# A nanobody against ribonuclease P protein

The target is the ribonuclease P protein component from Bacteria candidate phyla.

Target sequence: MLAKENRLKKKNDFARVMASGGMAGGPWLVLRFVKNQLEVSRAGFVCSKKTAKRAVDRNRIKRQLRESMRRVWLEMATGYDLVLIVRTPLMGQPFDEIQAALEKLLKKARLLKNNN

Starting nanobody (VHH), numbered sequentially along the chain: QVQLVESGGGSVQAGGSLRLSCAASGNTDIIDLMGWFRQGPGKEREGVASILLDNGTTYYTDSVKGRFTISQDNAKNTIYLQMNSLKPEDTAMYFCAGFDMGGLDDDDSEYDIYWGRGTQVTVSS

A model of the two together, with the target as the first chain:
């Protein structure tokens, strides 16, 4: 589970990321990101009711994304606020494929420390 | 159960102004944050401006600061984007979005997003 200090929870921070962030898109996920003034990065996860009508499904995909992010966390650039937005094709995919999609998106956004 | 309808797009000369409107209807009391996004030809969708509906706090992407102003009319469940000093690079489809941030009291960062259909803005040199 992603640590509490690495979670983006406040309305103001979400509003800032959505208004001013850079973007990387993929078929399964959209990533918004912006530099913050902190020593750490923070991540928030969005799954709309249009993408998944049932709350249990939305919560499950968010848990899978939080675990995927936790596994790559030490490889992540610091000092960024991130918002990950779930797209419909992500729903129901195996965890290993979800993790691969996240890692590919982070690399595309140049948010990995070793982003060769 | 939230519907967003944008209006006010059109064509203008560089240096001109437009005002976009986004009217929300349906179960609008669940929406905490609204904003404007845009997608130019051959580009990814980017944020433009956002406003927290409960306290009026606003945020802007750097390329529009000082030129664009987001505002709200709570009585009409409507937000606006006043776009001044328009440049050709502002040409894009502009989308309204509304965010249900109902998960703030639990440990997860949870949001639901509602999108409008978009309104075209074209700025000619």
């Amino acid at each position: 589970m992603l640590a509490k200090e690495n979670r983006l929870k406040k309305k103001n921070d979400f509003a800032r990321v959505m208004a001013s962030g850079g973007m990387a898109g993929g078929p399964w996920l959209v990533l918004r990101f912006v530099k913050n003034q902190l020593e750490v990065s923070r991540a928030g996860f969005v799954c709309s009711k249009k993408t998944a009508k049932r709350a249990v499904d939305r919560n499950r995909i968010k848990r899978q994304l939080r675990e995927s992010m936790r596994r790559v966390w030490l490889e992540m650039a610091t000092g960024y606020d991130l918002v990950l937005i779930v797209r419909t094709p992500l729903m129901g995919q195996p965890f290993d494929e979800i993790q691969a999609a996240l890692e590919k998106l982070l690399k595309k956004a140049r948010l990995l420390k070793n982003n060769n | 159960q939230v519907q967003l309808v944008e209006s006010g797009g059109g064509s203008v000369q560089a240096g001109g102004s437009l005002r976009l409107s986004c009217a929300a209807s349906g179960n609008t009391d669940i929406i905490d944050l609204m904003g404007w996004f845009r997608q130019g030809p051959g580009k990814e969708r980017e944020g433009v401006a956002s406003i927290l509906l409960d306290n009026g706090t606003t945020y802007y992407t750097d390329s529009v600061k000082g030129r664009f102003t987001i505002s709200q009319d709570n009585a009409k469940n409507t937000i606006y984007l006043q776009m001044n000093s328009l440049k050709p690079e502002d040409t894009a489809m502009y989308f309204c979005a509304g965010f249900d941030m109902g998960g703030l009291d639990d440990d997860d960062s949870e949001y639901d997003i509602y999108w409008g259909r978009g309104t075209q803005v074209t700025v000619s040199s």

All structures and binding effects here come from computation, not from measurement.

## CDR3 and the target strand around Phe45

Round 1 makes p.Gly103Pro/p.Ser109Asp/p.Glu110Met in the binder's CDR3, and predicted affinity rises. Ser109 only grazes target Lys62, whereas Asp109 forms a salt bridge with target Arg66 and a backbone hydrogen bond with Phe45. Glu110 has no stable partner, but Met110 lies against target Phe45, Val46, Cys47 and Lys62. Binder Tyr111 gains backbone bonds to Phe45 and Cys47, while position 103 makes no lasting contact before or after. Backbone pairing backed by hydrophobic packing plausibly suits this strand, though no single mutation can take the credit. All three are carried forward.

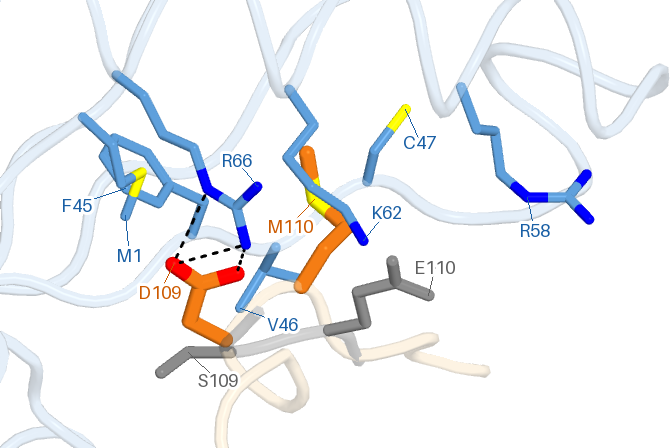
Close-up of p.Ser109Asp/p.Glu110Met, with old side chains gray, new ones orange, and target residues including Phe45, Cys47, Lys62 and Arg66 blue. Here and below, any dashes link polar atoms that lie close in one sampled model; a bond that most other predictions lack is treated as absent in the text.

In round 2, p.Asp109Ile leaves predicted affinity about level. Isoleucine keeps the backbone bond to target Phe45 and trades the Arg66 salt bridge for packing against Phe45. The two interactions may be of similar worth here. Asp109 stays.

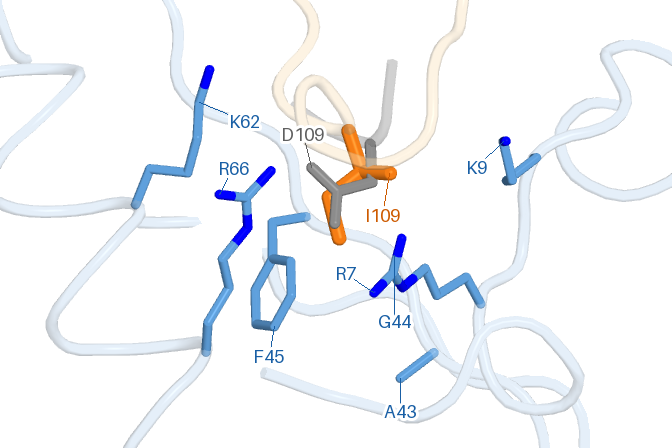
The p.Asp109Ile mutation beside target Gly44, Phe45 and Arg66.

Round 3 combines p.Asp54Ile/p.Leu104Trp/p.Asp109Val across CDR2 and CDR3, and predicted affinity falls sharply. In the best design so far, Asp54 and Leu104 only brush target Lys11, while Asp109 engages Phe45 and Arg66. The variant cannot be placed reliably, so its contacts offer no explanation. Removing two negative charges next to a basic surface may contribute. The set is dropped.

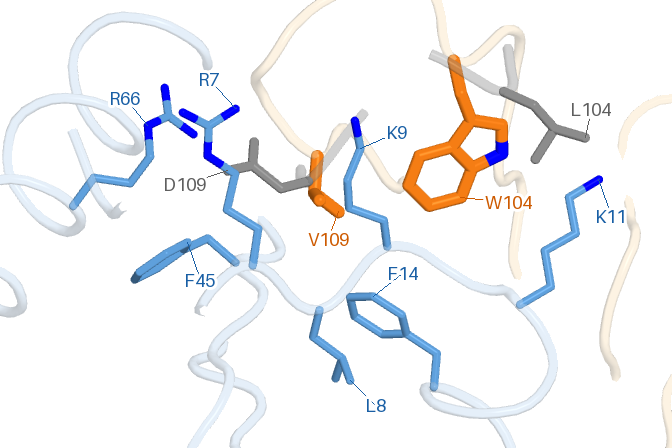
Close-up of p.Leu104Trp/p.Asp109Val with target Lys9, Lys11, Phe45 and Arg66.

## CDR2 and the helix around Asn12

With p.Leu52Val in round 4, predicted affinity rises strongly. In CDR2, Leu52 rests against target Lys11, Asn12 and Ala15, and the shorter valine keeps only the first two. Its binder neighbours gain contacts: Ser50 packs against Ala15, Asp54 forms a salt bridge with Lys11, and Asn55 hydrogen-bonds to Asn12. A smaller side chain probably lets the loop settle against the helix. Although binder Met110 and Tyr111 lose touch with target Val46, this becomes the best design so far.

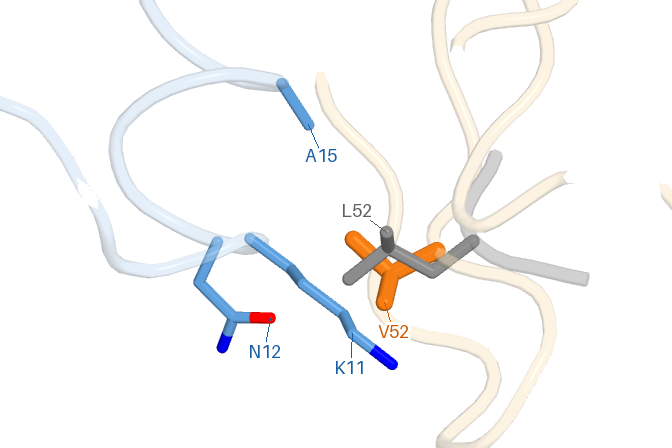
The p.Leu52Val mutation with target Lys11, Asn12 and Ala15.

## CDR1 on the helix and CDR3 along the strand

Round 5 introduces p.Leu33Val/p.Asp112Thr, and predicted affinity rises. In CDR1, Leu33 touches target Phe14 and Ala15, while Val33 reaches only Ala15. In CDR3, Thr112 still lies against target Lys49 but exchanges the aspartate's hydrogen bond to that residue's backbone for one to Arg58. Binder Met110 also gains packing and a backbone hydrogen bond with Arg58, while Met101 loses target Lys9. The new links to Arg58 may explain the gain, but neither mutation is tested alone. Both are kept.

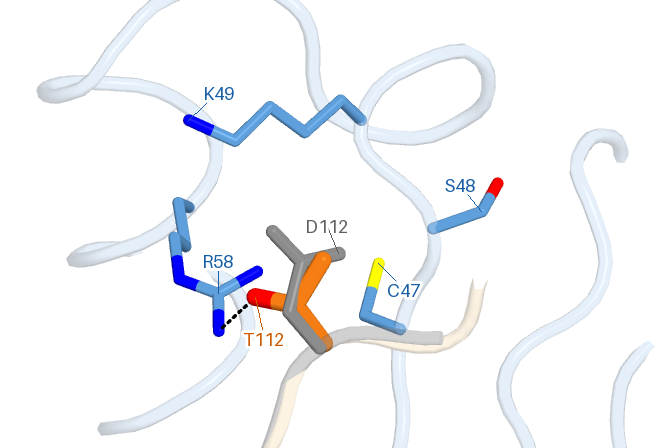
Close-up of p.Asp112Thr with target Cys47, Ser48, Lys49 and Arg58.

After p.Thr112Asn/p.Ile113Val in round 6, predicted affinity is essentially unchanged. Asn112 gives up the bond to target Arg58 and restores the one to the Lys49 backbone. Val113 covers target Val46 and Ser48 as isoleucine does, but lacks its backbone bond to Cys47. Elsewhere, binder Val33 gains target Phe14, and Asp108 stops packing against target Lys62. These exchanges appear to cancel, and the pair is not adopted.

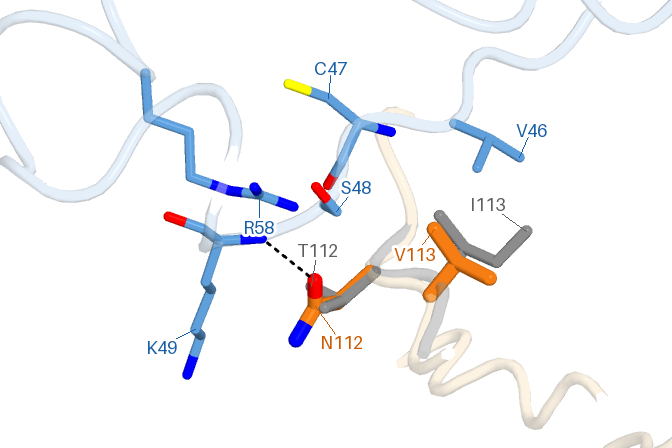
The p.Thr112Asn/p.Ile113Val pair beside target Val46, Cys47, Ser48, Lys49 and Arg58.

Round 7 tries p.Asp109Leu, with no appreciable change in predicted affinity. Leucine retains the backbone bond to target Phe45 and leans on Arg7 and Lys9, replacing the aspartate's Phe45 packing and Arg66 salt bridge. Backbone bonds from binder Asp106 to Lys9 and from Met110 to target Arg58 disappear. Arginine and lysine have long nonpolar stems, so the new packing may offset these losses. Asp109 remains.

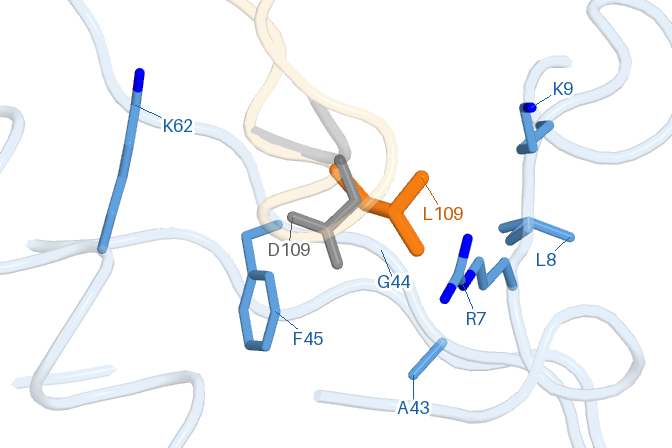
Close-up of p.Asp109Leu with target Arg7, Lys9 and Phe45.

## The helix face from Lys11 to Met18

Round 8 makes p.Val52Tyr/p.Met101Trp/p.Tyr111Met, and predicted affinity falls steeply. Beforehand, Val52 in CDR2 contacts target Lys11 and Asn12, and Met101 in CDR3 contacts Lys11 and Phe14. Binder Tyr111 also sits against Phe14 and bonds to the backbones of target Leu8, Phe45 and Cys47. No trustworthy pose emerges for the variant. Crowding by two large rings or loss of the Tyr111 side chain could be responsible, but both are conjecture. None of the three is kept.

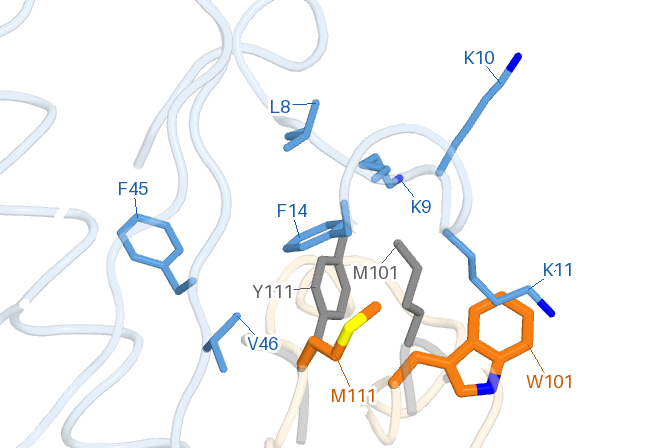
The p.Met101Trp/p.Tyr111Met mutations with target Leu8, Lys11, Phe14 and Phe45.

For p.Tyr59Asp/p.Phe99Arg/p.Leu104Tyr in round 9, predicted affinity also falls a long way. Tyr59 in CDR2 spans target Asn12, Ala15 and Arg16. In CDR3, Phe99 covers target Phe14 and Met18, and Leu104 skims Lys9 and Lys11. The variant's placement is too uncertain to interpret, although replacing two packed aromatic rings with charged groups plausibly costs nonpolar contact. The best design so far stands.

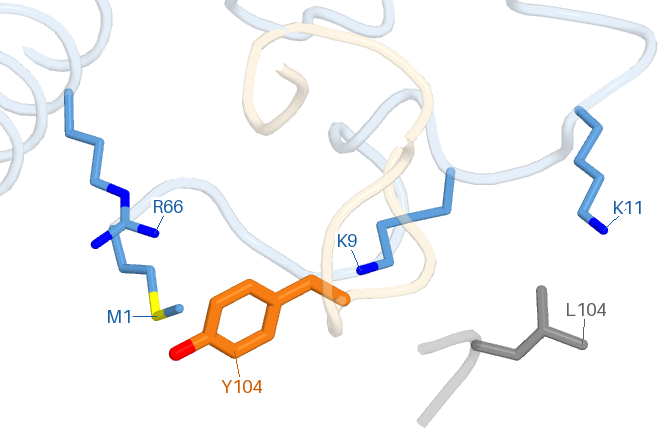
Close-up of p.Leu104Tyr, laid onto the earlier design's pose, with target Met1, Lys9, Lys11 and Arg66.

## CDR3 and the patch at Lys62 and Arg66

Round 10 tests p.Asp108Tyr/p.Asp109Val, and predicted affinity falls heavily. Binder Asp108 forms salt bridges with target Lys62 and Arg66, and Asp109 adds another with Arg66. Tyr108 instead packs against target Leu2, Phe45, Lys62 and Arg66, while Val109 touches Lys9 and keeps the Phe45 backbone bond. Nearby contacts shift too, with binder Met110 leaving target Arg58. Because position 109 can lose its charge harmlessly in rounds 2 and 7, suspicion falls on losing Asp108 or both acids together, though valine itself is not cleared. The pair is discarded.

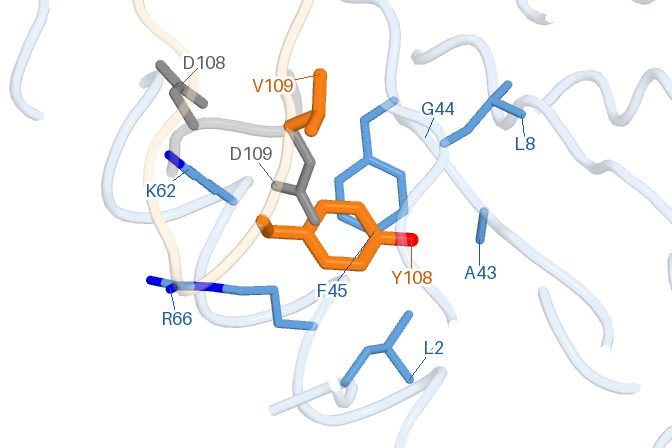
The p.Asp108Tyr/p.Asp109Val pair, with the old binder laid onto the new pose, near target Leu2, Phe45, Lys62 and Arg66.

In round 11, p.Asp108Trp/p.Asp109Glu makes predicted affinity fall. Trp108 spreads over target Leu2, Arg7, Phe45, Arg66 and Met69 and makes a backbone hydrogen bond to Arg66. Glu109 hardly reaches Phase45, and the aspartates' salt bridges and the backbone bond at 109 are gone. Broad aromatic contact seemingly does not repay those polar losses. Both aspartates stay.

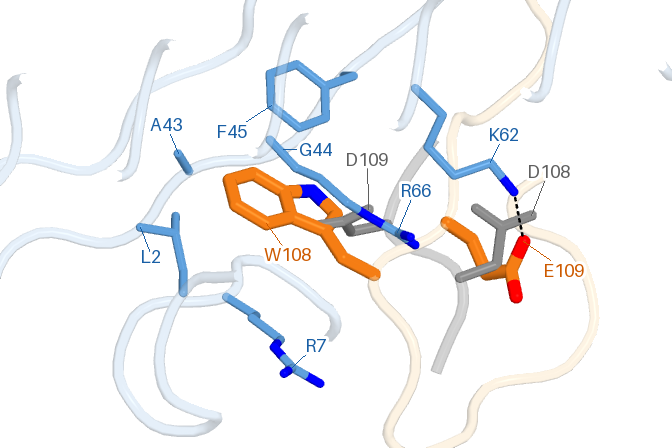
Close-up of p.Asp108Trp/p.Asp109Glu with target Leu2, Arg7, Phe45, Lys62 and Arg66.

## CDR2 along Asn12, Ala15 and Arg16

Round 12 makes p.Tyr59Gly, and predicted affinity falls sharply. The tyrosine hydrogen-bonds to the backbone of target Asn12 and lies across Asn12, Ala15 and Arg16. Glycine leaves only a faint contact with target Ala19. This single mutation isolates the importance of Tyr59, most likely for its packing and hydrogen bond, although glycine may also loosen the binder's backbone. Tyr59 is retained.

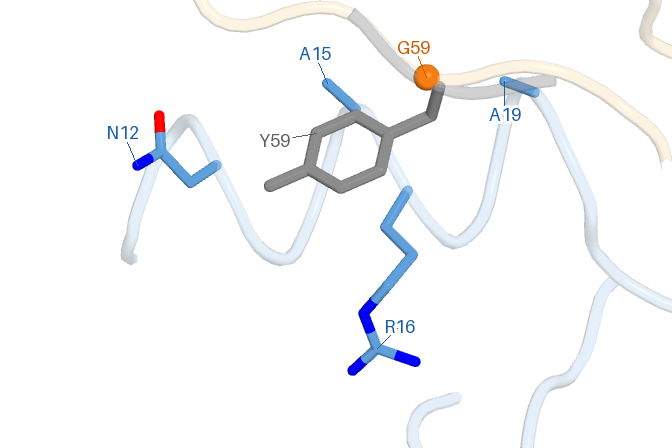
The p.Tyr59Gly mutation beside target Asn12, Ala15, Arg16 and Ala19.

With p.Tyr59Trp/p.Thr112Val in round 13, predicted affinity falls far below that of the best design so far. There is no dependable pose from which to read new contacts. Tryptophan may not reproduce tyrosine's fit at target Asn12, and valine lacks the hydroxyl that lets Thr112 in CDR3 bond to target Arg58. Either could matter, and neither is kept.

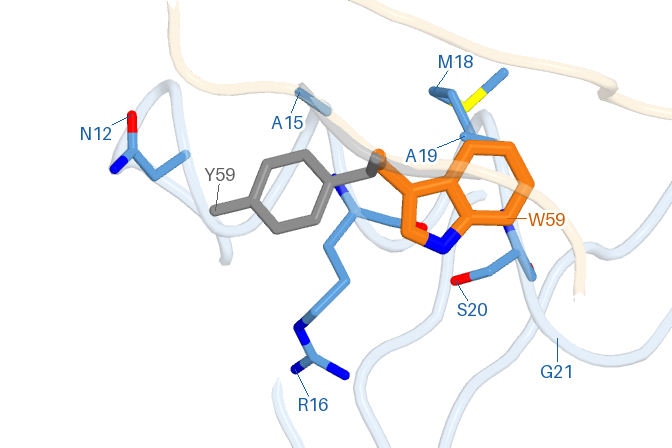
Close-up of p.Tyr59Trp, laid onto the earlier design's pose, with target Asn12, Ala15, Arg16 and Ala19.

Round 14 brings p.Asn55His, and predicted affinity holds steady. Both side chains hydrogen-bond to target Asn12, suggesting that an imidazole can do the amide's job here. Asn55 stays.

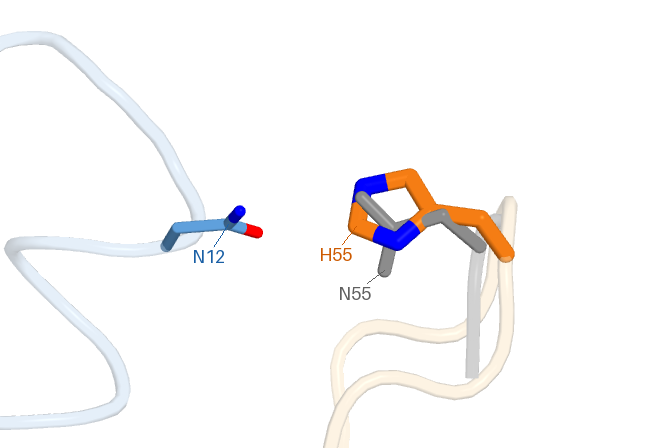
The p.Asn55His mutation next to target Asn12.

Under p.Val52Asn in round 15, predicted affinity scarcely moves. Valine's packing against target Lys11 and Asn12 gives way to a hydrogen bond with Asn12, while binder Asn55 loses its own bond to that residue. Binder Val33 and Asp54 gain packing against Lys11, and Val33 also reaches target Phe14. Given the earlier leucine and tyrosine results, compactness seems more important than polarity at position 52. Val52 remains.

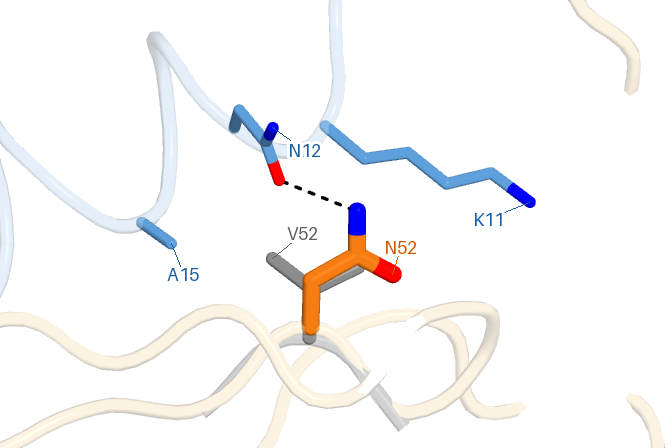
Close-up of p.Val52Asn with target Lys11, Asn12 and Ala15.

## CDR3 between the N-terminal loop and the strand

Round 16 combines p.Leu104Glu/p.Asp109Ile/p.Ile113Val, and predicted affinity rises. Ile109 loses the salt bridge to target Arg66 but nestles among Arg7, Lys9, Gly44 and Phe45, keeping the Phe45 backbone bond. Val113 preserves the packing against target Val46 and Ser48 and the backbone bond to Cys47. Glu104, like leucine, only grazes Lys9 and Lys11, though its charge may complement them. Binder Val33, Phe99 and Asp107 gain packing against target Phe14, Val46 and Arg7, respectively. Ile109 and Val113 each appear in earlier neutral rounds, so the gain could reflect Glu104 or the combination. All three are carried forward.

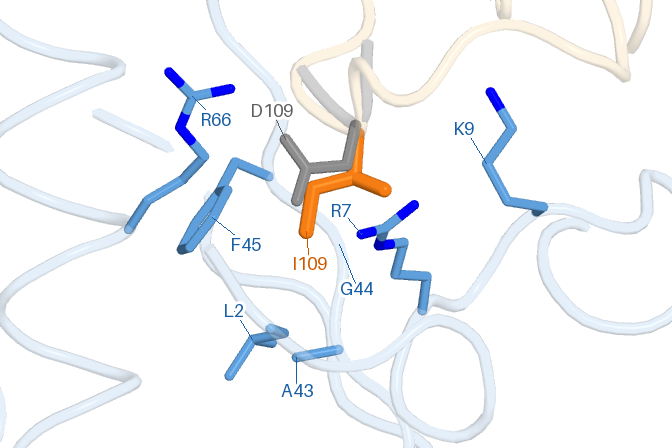
The p.Asp109Ile mutation among target Arg7, Lys9, Gly44, Phe45 and Arg66.

## The whole interface

The round 16 design is the best overall, with predicted affinity far above the start and a confidently modelled interface.

Final sequence: QVQLVESGGGSVQAGGSLRLSCAASGNTDIIDVMGWFRQGPGKEREGVASIVLDNGTTYYTDSVKGRFTISQDNAKNTIYLQMNSLKPEDTAMYFCAGFDMGPEDDDDIMYTVYWGRGTQVTVSS

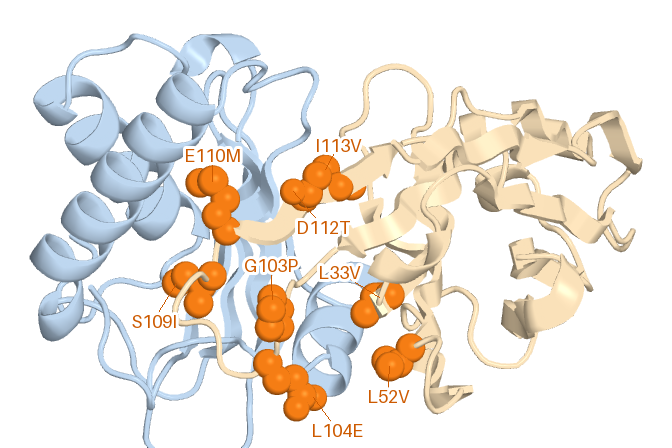
The whole final complex, with the target pale blue, the binder pale orange, and side chains that differ from the start as orange spheres.

On the target helix from Lys11 to Met18, the predictions favor tyrosine at binder position 59 and a compact residue, valine or asparagine, at 52. Single mutations support both preferences. Position 55 accepts asparagine or histidine as a partner for target Asn12. Binder Asp32 and Asp54 pair with Lys11, while Val33, Phe37, Phe99, Met101 and Tyr111 cover the nonpolar face formed by target Phe14, Ala15 and Met18, though their individual contributions are untested.

Along the target strand, the predictions favor backbone pairing of binder positions 109, 111 and 113 with Phe45 and Cys47. The best design supports this with hydrophobic Met110, polar Thr112 facing target Arg58, and a branched aliphatic residue at 113. Position 109 tolerates aspartate, isoleucine or leucine when Asp108 is present to face target Lys62.

The models argue against leucine at 52 and against removing Tyr59. Less conclusively, since the mutations come in groups, they also disfavor aromatic rings at 52, 101, 104 or 108, a charge in place of Phe99, and replacement of Tyr111.